A helical minibinder against a bacterial transketolase C-terminal domain-containing protein

The binder covered a surface of helices and loops near the C-terminus of the target, a bacterial transketolase C-terminal domain-containing protein. All structures and outcomes described here were computed rather than measured, and real binding may differ.

Target sequence: MTEGPVPEEEYVIDFGKGDVKRAGKDVTLIAWGGMVAKSLAVADDLARENIDVEVVDPRTLVPLDRDLLIESVKKTEHVVIAQEAVRRGGVASDLASIIQEEAFDYLDAPIQIVAGKNTPIPYNKSLESSCIPQEEDIAAGVKRAVYADQPVEDLS

Starting binder sequence: SNMTPKEQMEEMLEIIYDYGPDFLKNKELINRFLSLYMYLDSVHPKLGRAFWQGAVKIRKKFKQ

Backbone model:
């Protein structure tokens, strides 16, 4: 039931409770597992470009802390979901559907999903890391979300 | 008769505008909007962005 390395305070059971790892006002970056550290690094880097990223870790996907996610989306109005798995192999699309259903009236831009690449599992460690989203992939997703507010020119 | 992607966008935005602020409570209309967005984004990404921006502009007018 409880899992964790150390200390005892980290054994607090948070089923259904997510965590805001970094507060921000411009975009909600939803990340879990191995994507959290990369997302925090991206948020720090993009602060230098005046993009204030809120990093939210839902911690559990079943049950999902819907209130945490929706309150963040209402504030930032822009959403990026970063997952380690390929799009079909993960739950980012389910999260996107929940957010669209419950917070559609707050979304100023379509939700951006950053996911693992659809390639065969690599046989060496260097190639494996290139299939998982890197900081530059996450940063690009955040910029796509923010730039979606720019006027669309030259429709043809 | 076939409508172009742009004509489909313009028709849906007109439907949303005419429906008024209660469209945000109409799950069927929201689903139609999202389905059209997915289609437009797949065939013409700039048009998909314009479509979403159009809906946002309409929503913001309802709040004035």

The covered surface ran from target Gln100 to Pro110, including Phe104, Asp105 and Asp108, and from Tyr147 to Leu155. The 64-residue binder met it with helices 2, 3 and 4. Every change was made in the binder, and each mutant was compared with the template, the best design up to that point.

(1) Phe33 to Met, Leu34 to Tyr, Lys46 to Ile and Leu47 to Met together decreased predicted affinity. In helix 3, Met33 still lay against target Phe104 and Tyr34 reached target Ala96 as well as Gln100. In helix 4, Ile46 gained target Leu155, which Met47 only grazed. Binder Ile30 lost Phe104 and Trp52 lost its hydrogen bond to the target Leu107 backbone, losses that new bonds from Arg59 and Lys63 apparently did not offset.

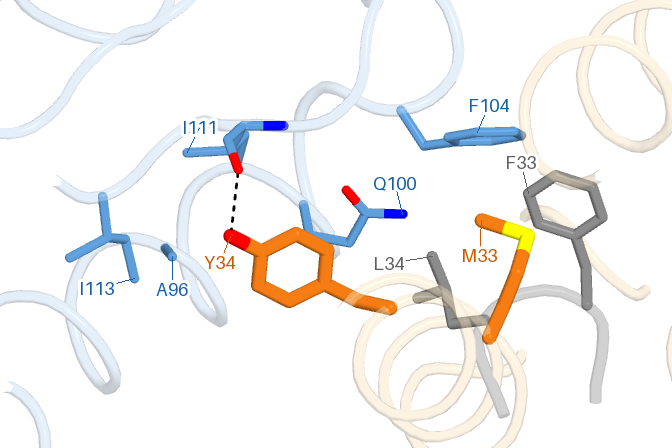
Leu34 to Tyr and Phe33 to Met near target Ala96, Gln100 and Phe104, with old side chains gray, new ones orange and target residues blue. In every panel, a dashed line is a polar contact in that particular model; the text counts only contacts that most of the models share.

(2) Leu24 to Arg left the ranking about the same. This helix 2 residue gave up its contact with target Phe104 and formed a salt bridge with Asp105, perhaps an even trade of nonpolar packing for charge pairing.

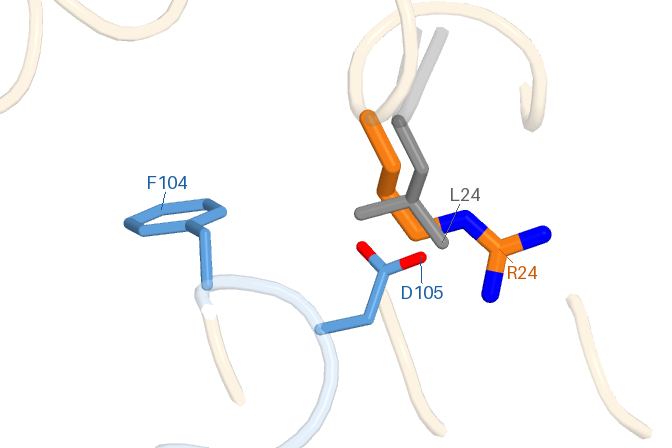
Leu24 to Arg beside target Phe104 and Asp105.

(3) With Lys46 changed to Ala, predicted affinity was essentially unchanged. The lysine had rested on target Val152, whereas alanine made no lasting contact, suggesting that this interaction contributed little.

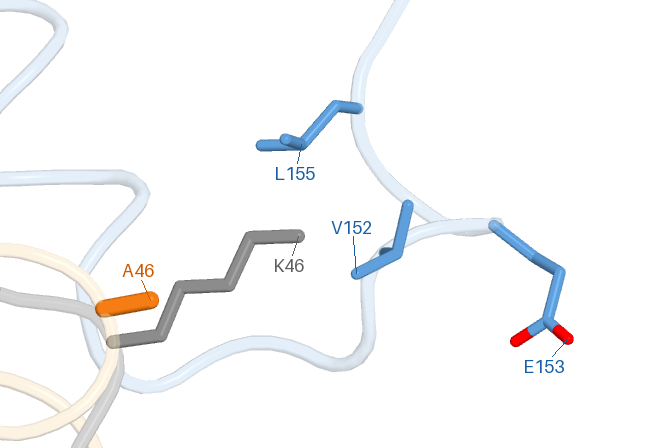
Lys46 to Ala near target Val152, Glu153 and Leu155.

(4) Leu24 to Phe gave a better predicted binder and became the template. Leucine had touched target Phe104 and Asp105, while phenylalanine settled on Phe104. A broad aromatic face probably suited the target's ring better than a branched aliphatic chain.

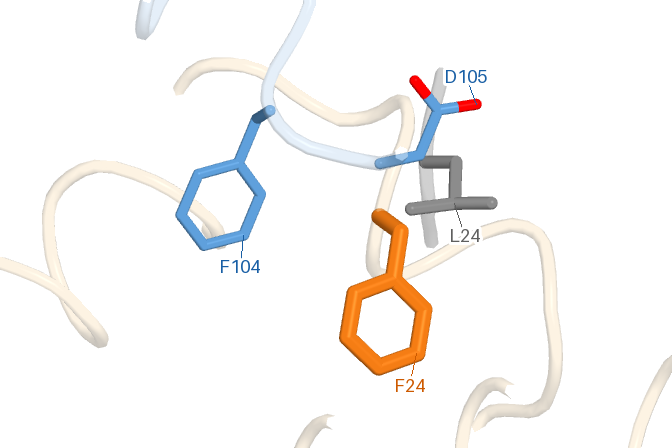
Leu24 to Phe beside target Phe104 and Asp105.

(5) Lys27 to Arg, in helix 3, performed on a par with the template in silico. Arginine formed a salt bridge with target Glu101, which lysine had only brushed in this template. The added pairing brought no evident benefit, and the change was dropped.

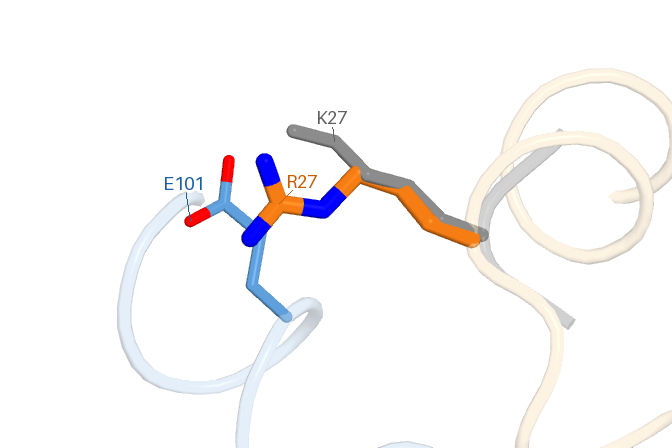
Lys27 to Arg near target Glu101.

(6) Changing Lys60 to Gln decreased predicted affinity. The helix 4 lysine had formed a salt bridge with target Asp108, but neutral glutamine held no stable contact. Loss of the charge was the likely cause, despite a new hydrogen bond from binder Arg59 to the target Phe104 backbone.

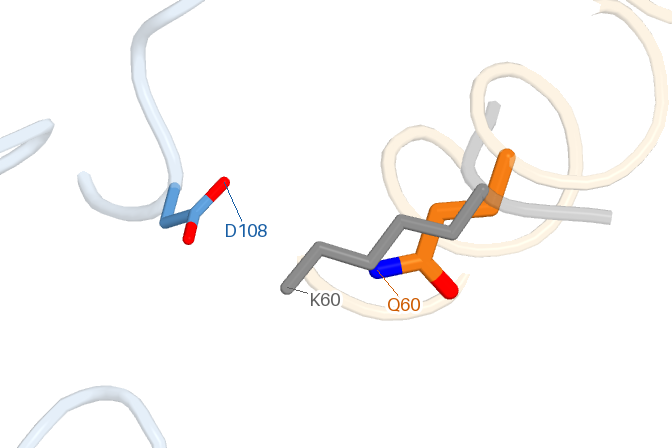
Lys60 to Gln near target Asp108.

(7) The mutant combining Phe24 to Lys, Lys46 to Ile, Trp52 to Phe and Arg59 to Lys ranked far worse. Lys24 left target Phe104 to pair with Asp105, and Ile46 lay on target Leu155 instead of Val152. Phe52 retained the nonpolar contacts but, lacking the indole NH, lost the hydrogen bond to the target Leu107 backbone. Lys59 still bonded to the target backbone but no longer paired with Asp108. The share of each change could not be separated.

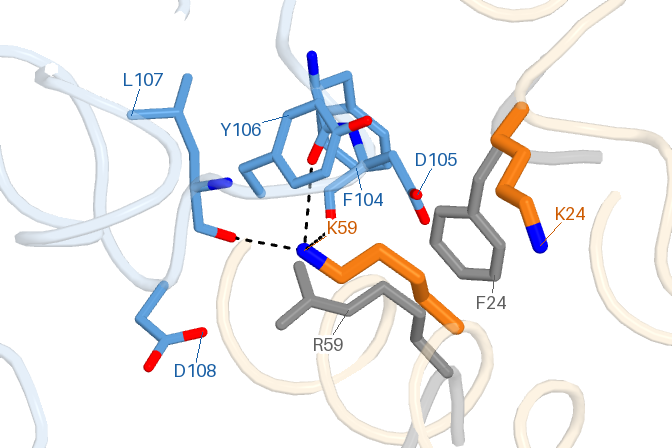
Arg59 to Lys and Phe24 to Lys beside target residues Phe104 to Asp108.

(8) Lys25 to Pro, Arg49 to Ile, Ala50 to His and Trp52 to Leu produced a far poorer predicted binder. The model could not place it reliably, so its contacts were unknown. In the template, Lys25 had paired with target Asp105, Arg49 had bonded to the target Gln150 backbone, Ala50 had touched target Leu155, and Trp52 had covered target Phe104, Ala109 and Pro110. Removing these side chains, or straining helix 2 with proline, could have been responsible.

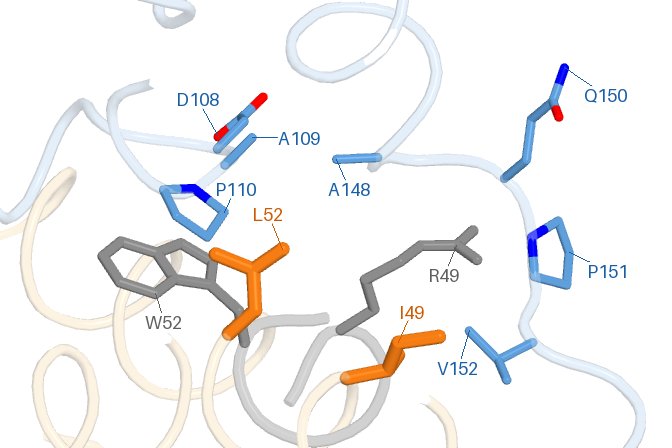
Trp52 to Leu and Arg49 to Ile near target Pro110, Gln150 and Val152, with the mutant laid onto the template's pose.

(9) Predicted affinity decreased sharply with Lys25 to Asn, Met38 to Asp, Ala50 to Lys and Val56 to Ala. Asn25 lost the salt bridge to target Asp105, Lys50 lost target Leu155, and the shorter Ala56 scarcely reached target Asp108. Residue 38 had no persistent target contact in either form. The losses may have added up, but none was tested alone.

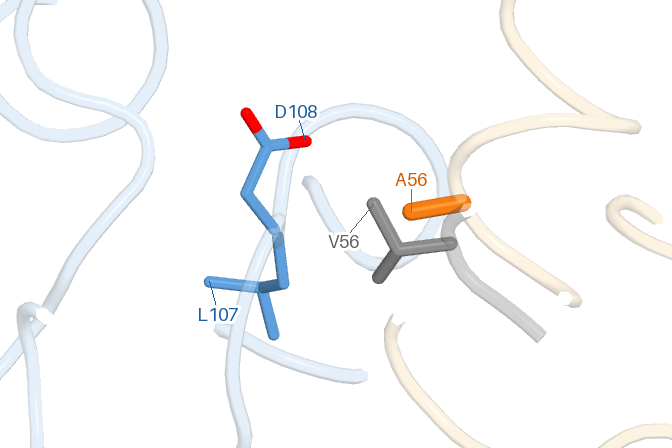
Val56 to Ala near target Leu107 and Asp108.

(10) The mutant carrying Lys6 to Leu, Tyr37 to His, Ala55 to Met and Lys61 to Glu outperformed the template in silico and replaced it. Met55, in helix 4, reached target Phe104, which alanine had not, and binder Trp52 gained packing against target Leu107. His37 kept the tyrosine's contact with target Pro110, while residues 6 and 61 remained off the interface. Fuller nonpolar burial of Phe104 was a plausible explanation, although no change was isolated.

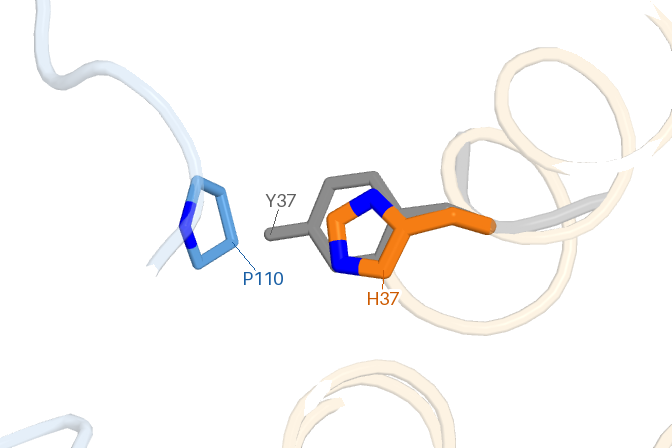
Tyr37 to His beside target Pro110.

(11) Arg59 to Thr ranked far worse. From helix 4, arginine had hydrogen-bonded to the backbone of target Asp105 and Leu107, lain against Asp105 and Tyr106, and paired with Asp108. Threonine, short and uncharged, kept none of these interactions, which probably explained the size of the drop.

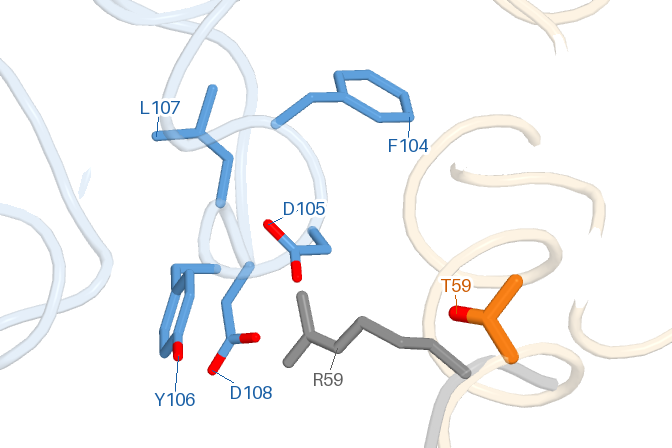
Arg59 to Thr beside target residues Phe104 to Asp108.

(12) Lys60 to Arg made no appreciable difference to predicted affinity and was not kept. The salt bridge to target Asp108 persisted. Together with the glutamine mutant, this suggested that positive charge mattered here more than side-chain shape.

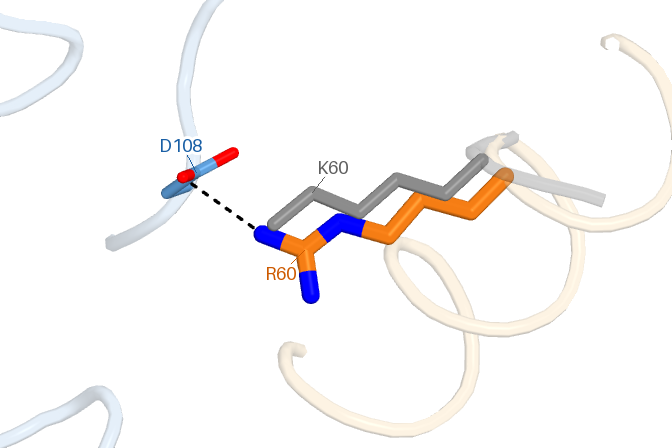
Lys60 to Arg near target Asp108.

(13) A mutant with Phe24 to Glu, Leu34 to Glu, Lys46 to Arg and Trp52 to Tyr underperformed by a wide margin in silico. No dependable binding position emerged. Phe24, Leu34 and Trp52 had all contacted target Phe104, and Lys46 had touched target Val152. Carboxylates would be expected to fit poorly beside a nonpolar ring and acidic neighbors, but the contacts could not confirm this.

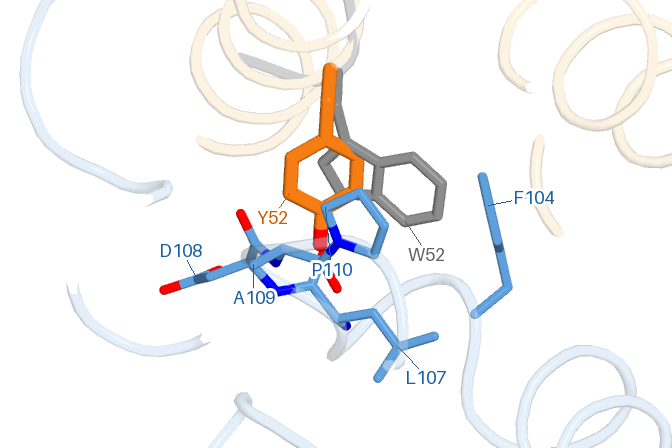
Trp52 to Tyr near target Phe104, Leu107 and Pro110, with the mutant laid onto the template's pose.

(14) Leu34 to Ala yielded a poorer predicted binder. Leucine had rested against target Gln100 and Phe104, whereas alanine only skimmed Gln100. The methyl group was presumably too small to fill this space.

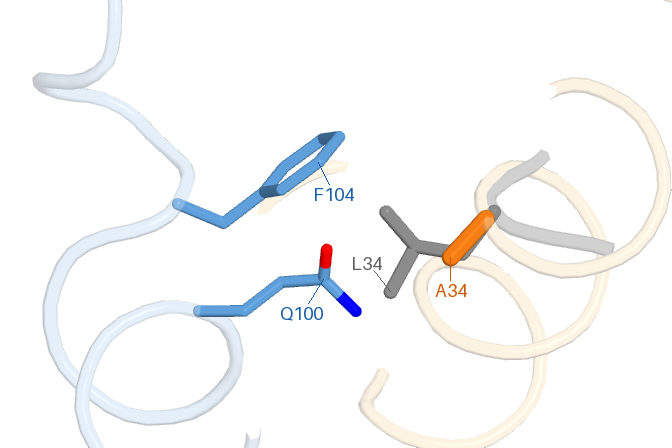
Leu34 to Ala beside target Gln100 and Phe104.

(15) Arg59 to Leu caused a large decrease in predicted affinity. Leucine still touched target Asp105 but could supply neither the hydrogen bonds to the backbone nor the salt bridge to Asp108, and binder Lys46 also lost target Val152. As with threonine, the result pointed to a need for arginine's reach and charged tip, which nonpolar bulk did not replace.

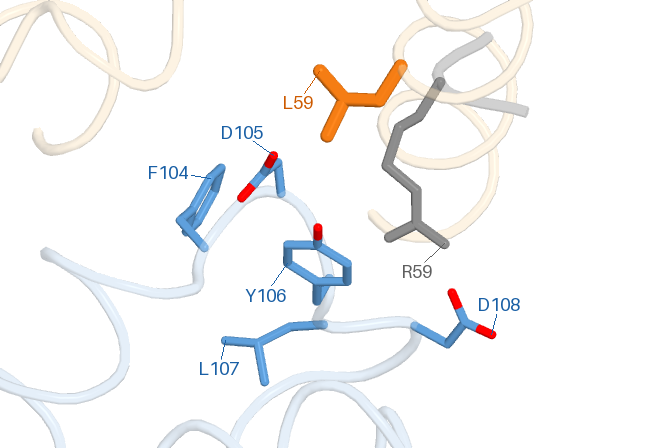
Arg59 to Leu beside target residues Phe104 to Asp108.

(16) Phe33 to Tyr, His44 to Tyr, Ala50 to Val and Met55 to Ala together ranked worse. Tyr33 stayed on target Phe104, and Val50 on target Val152 and Leu155. Tyr44, in a loop, lost the histidine's hydrogen bond to the target Ser156 backbone, and Ala55 no longer reached Phe104. Binder Lys25 gained a salt bridge to target Asp105. The result was consistent with a useful role for Met55 but did not establish it.

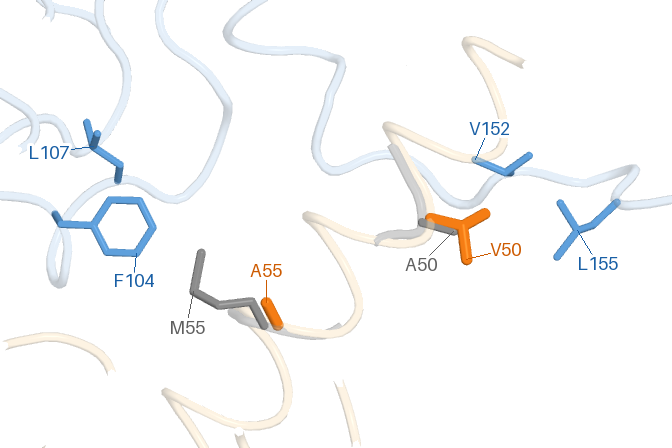
Ala50 to Val and Met55 to Ala near target Phe104, Leu107, Val152 and Leu155.

The best design overall was mutant 10, which carried Leu24 to Phe, Lys6 to Leu, Tyr37 to His, Ala55 to Met and Lys61 to Glu. It ranked far better than the starting binder, and its interface was predicted with confidence.

Final binder sequence: SNMTPLEQMEEMLEIIYDYGPDFFKNKELINRFLSLHMYLDSVHPKLGRAFWQGMVKIRKEFKQ

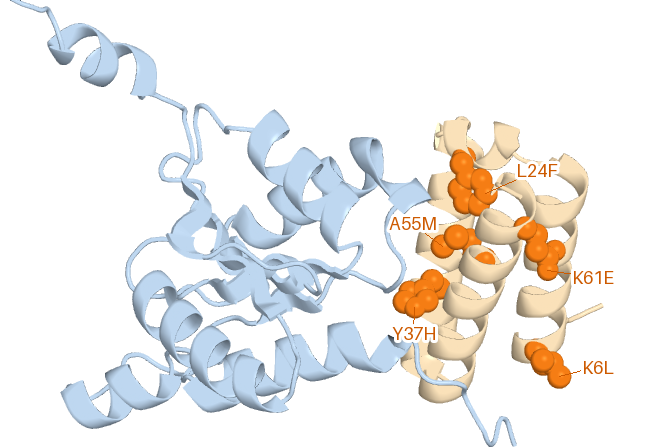
The final complex, with the target pale blue, the binder pale orange and side chains that differ from the start as orange spheres.

Overall, the predictions favored a nonpolar enclosure for target Phe104, formed by binder Phe24, Ile30, Phe33, Leu34, Trp52 and Met55. Single changes supported an aromatic ring at 24 and leucine over alanine at 34. The predictions also favored positive charge facing target Asp108, with arginine at 59, where it also bonded to the target backbone, and lysine or arginine at 60. Binder His44, Arg49 and Gln53 hydrogen-bonded to the backbone of the target's C-terminal stretch, and Ala50 sat against its Val152 and Leu155, though none was tested alone. Positions 27 and 46 tolerated the single changes tried.

The predictions argued against removing the charge at 59 or 60 and against shrinking residue 34. Replacing Trp52 or placing acidic side chains beside target Phe104 also appeared unfavorable, but that evidence came only from mutants with several changes.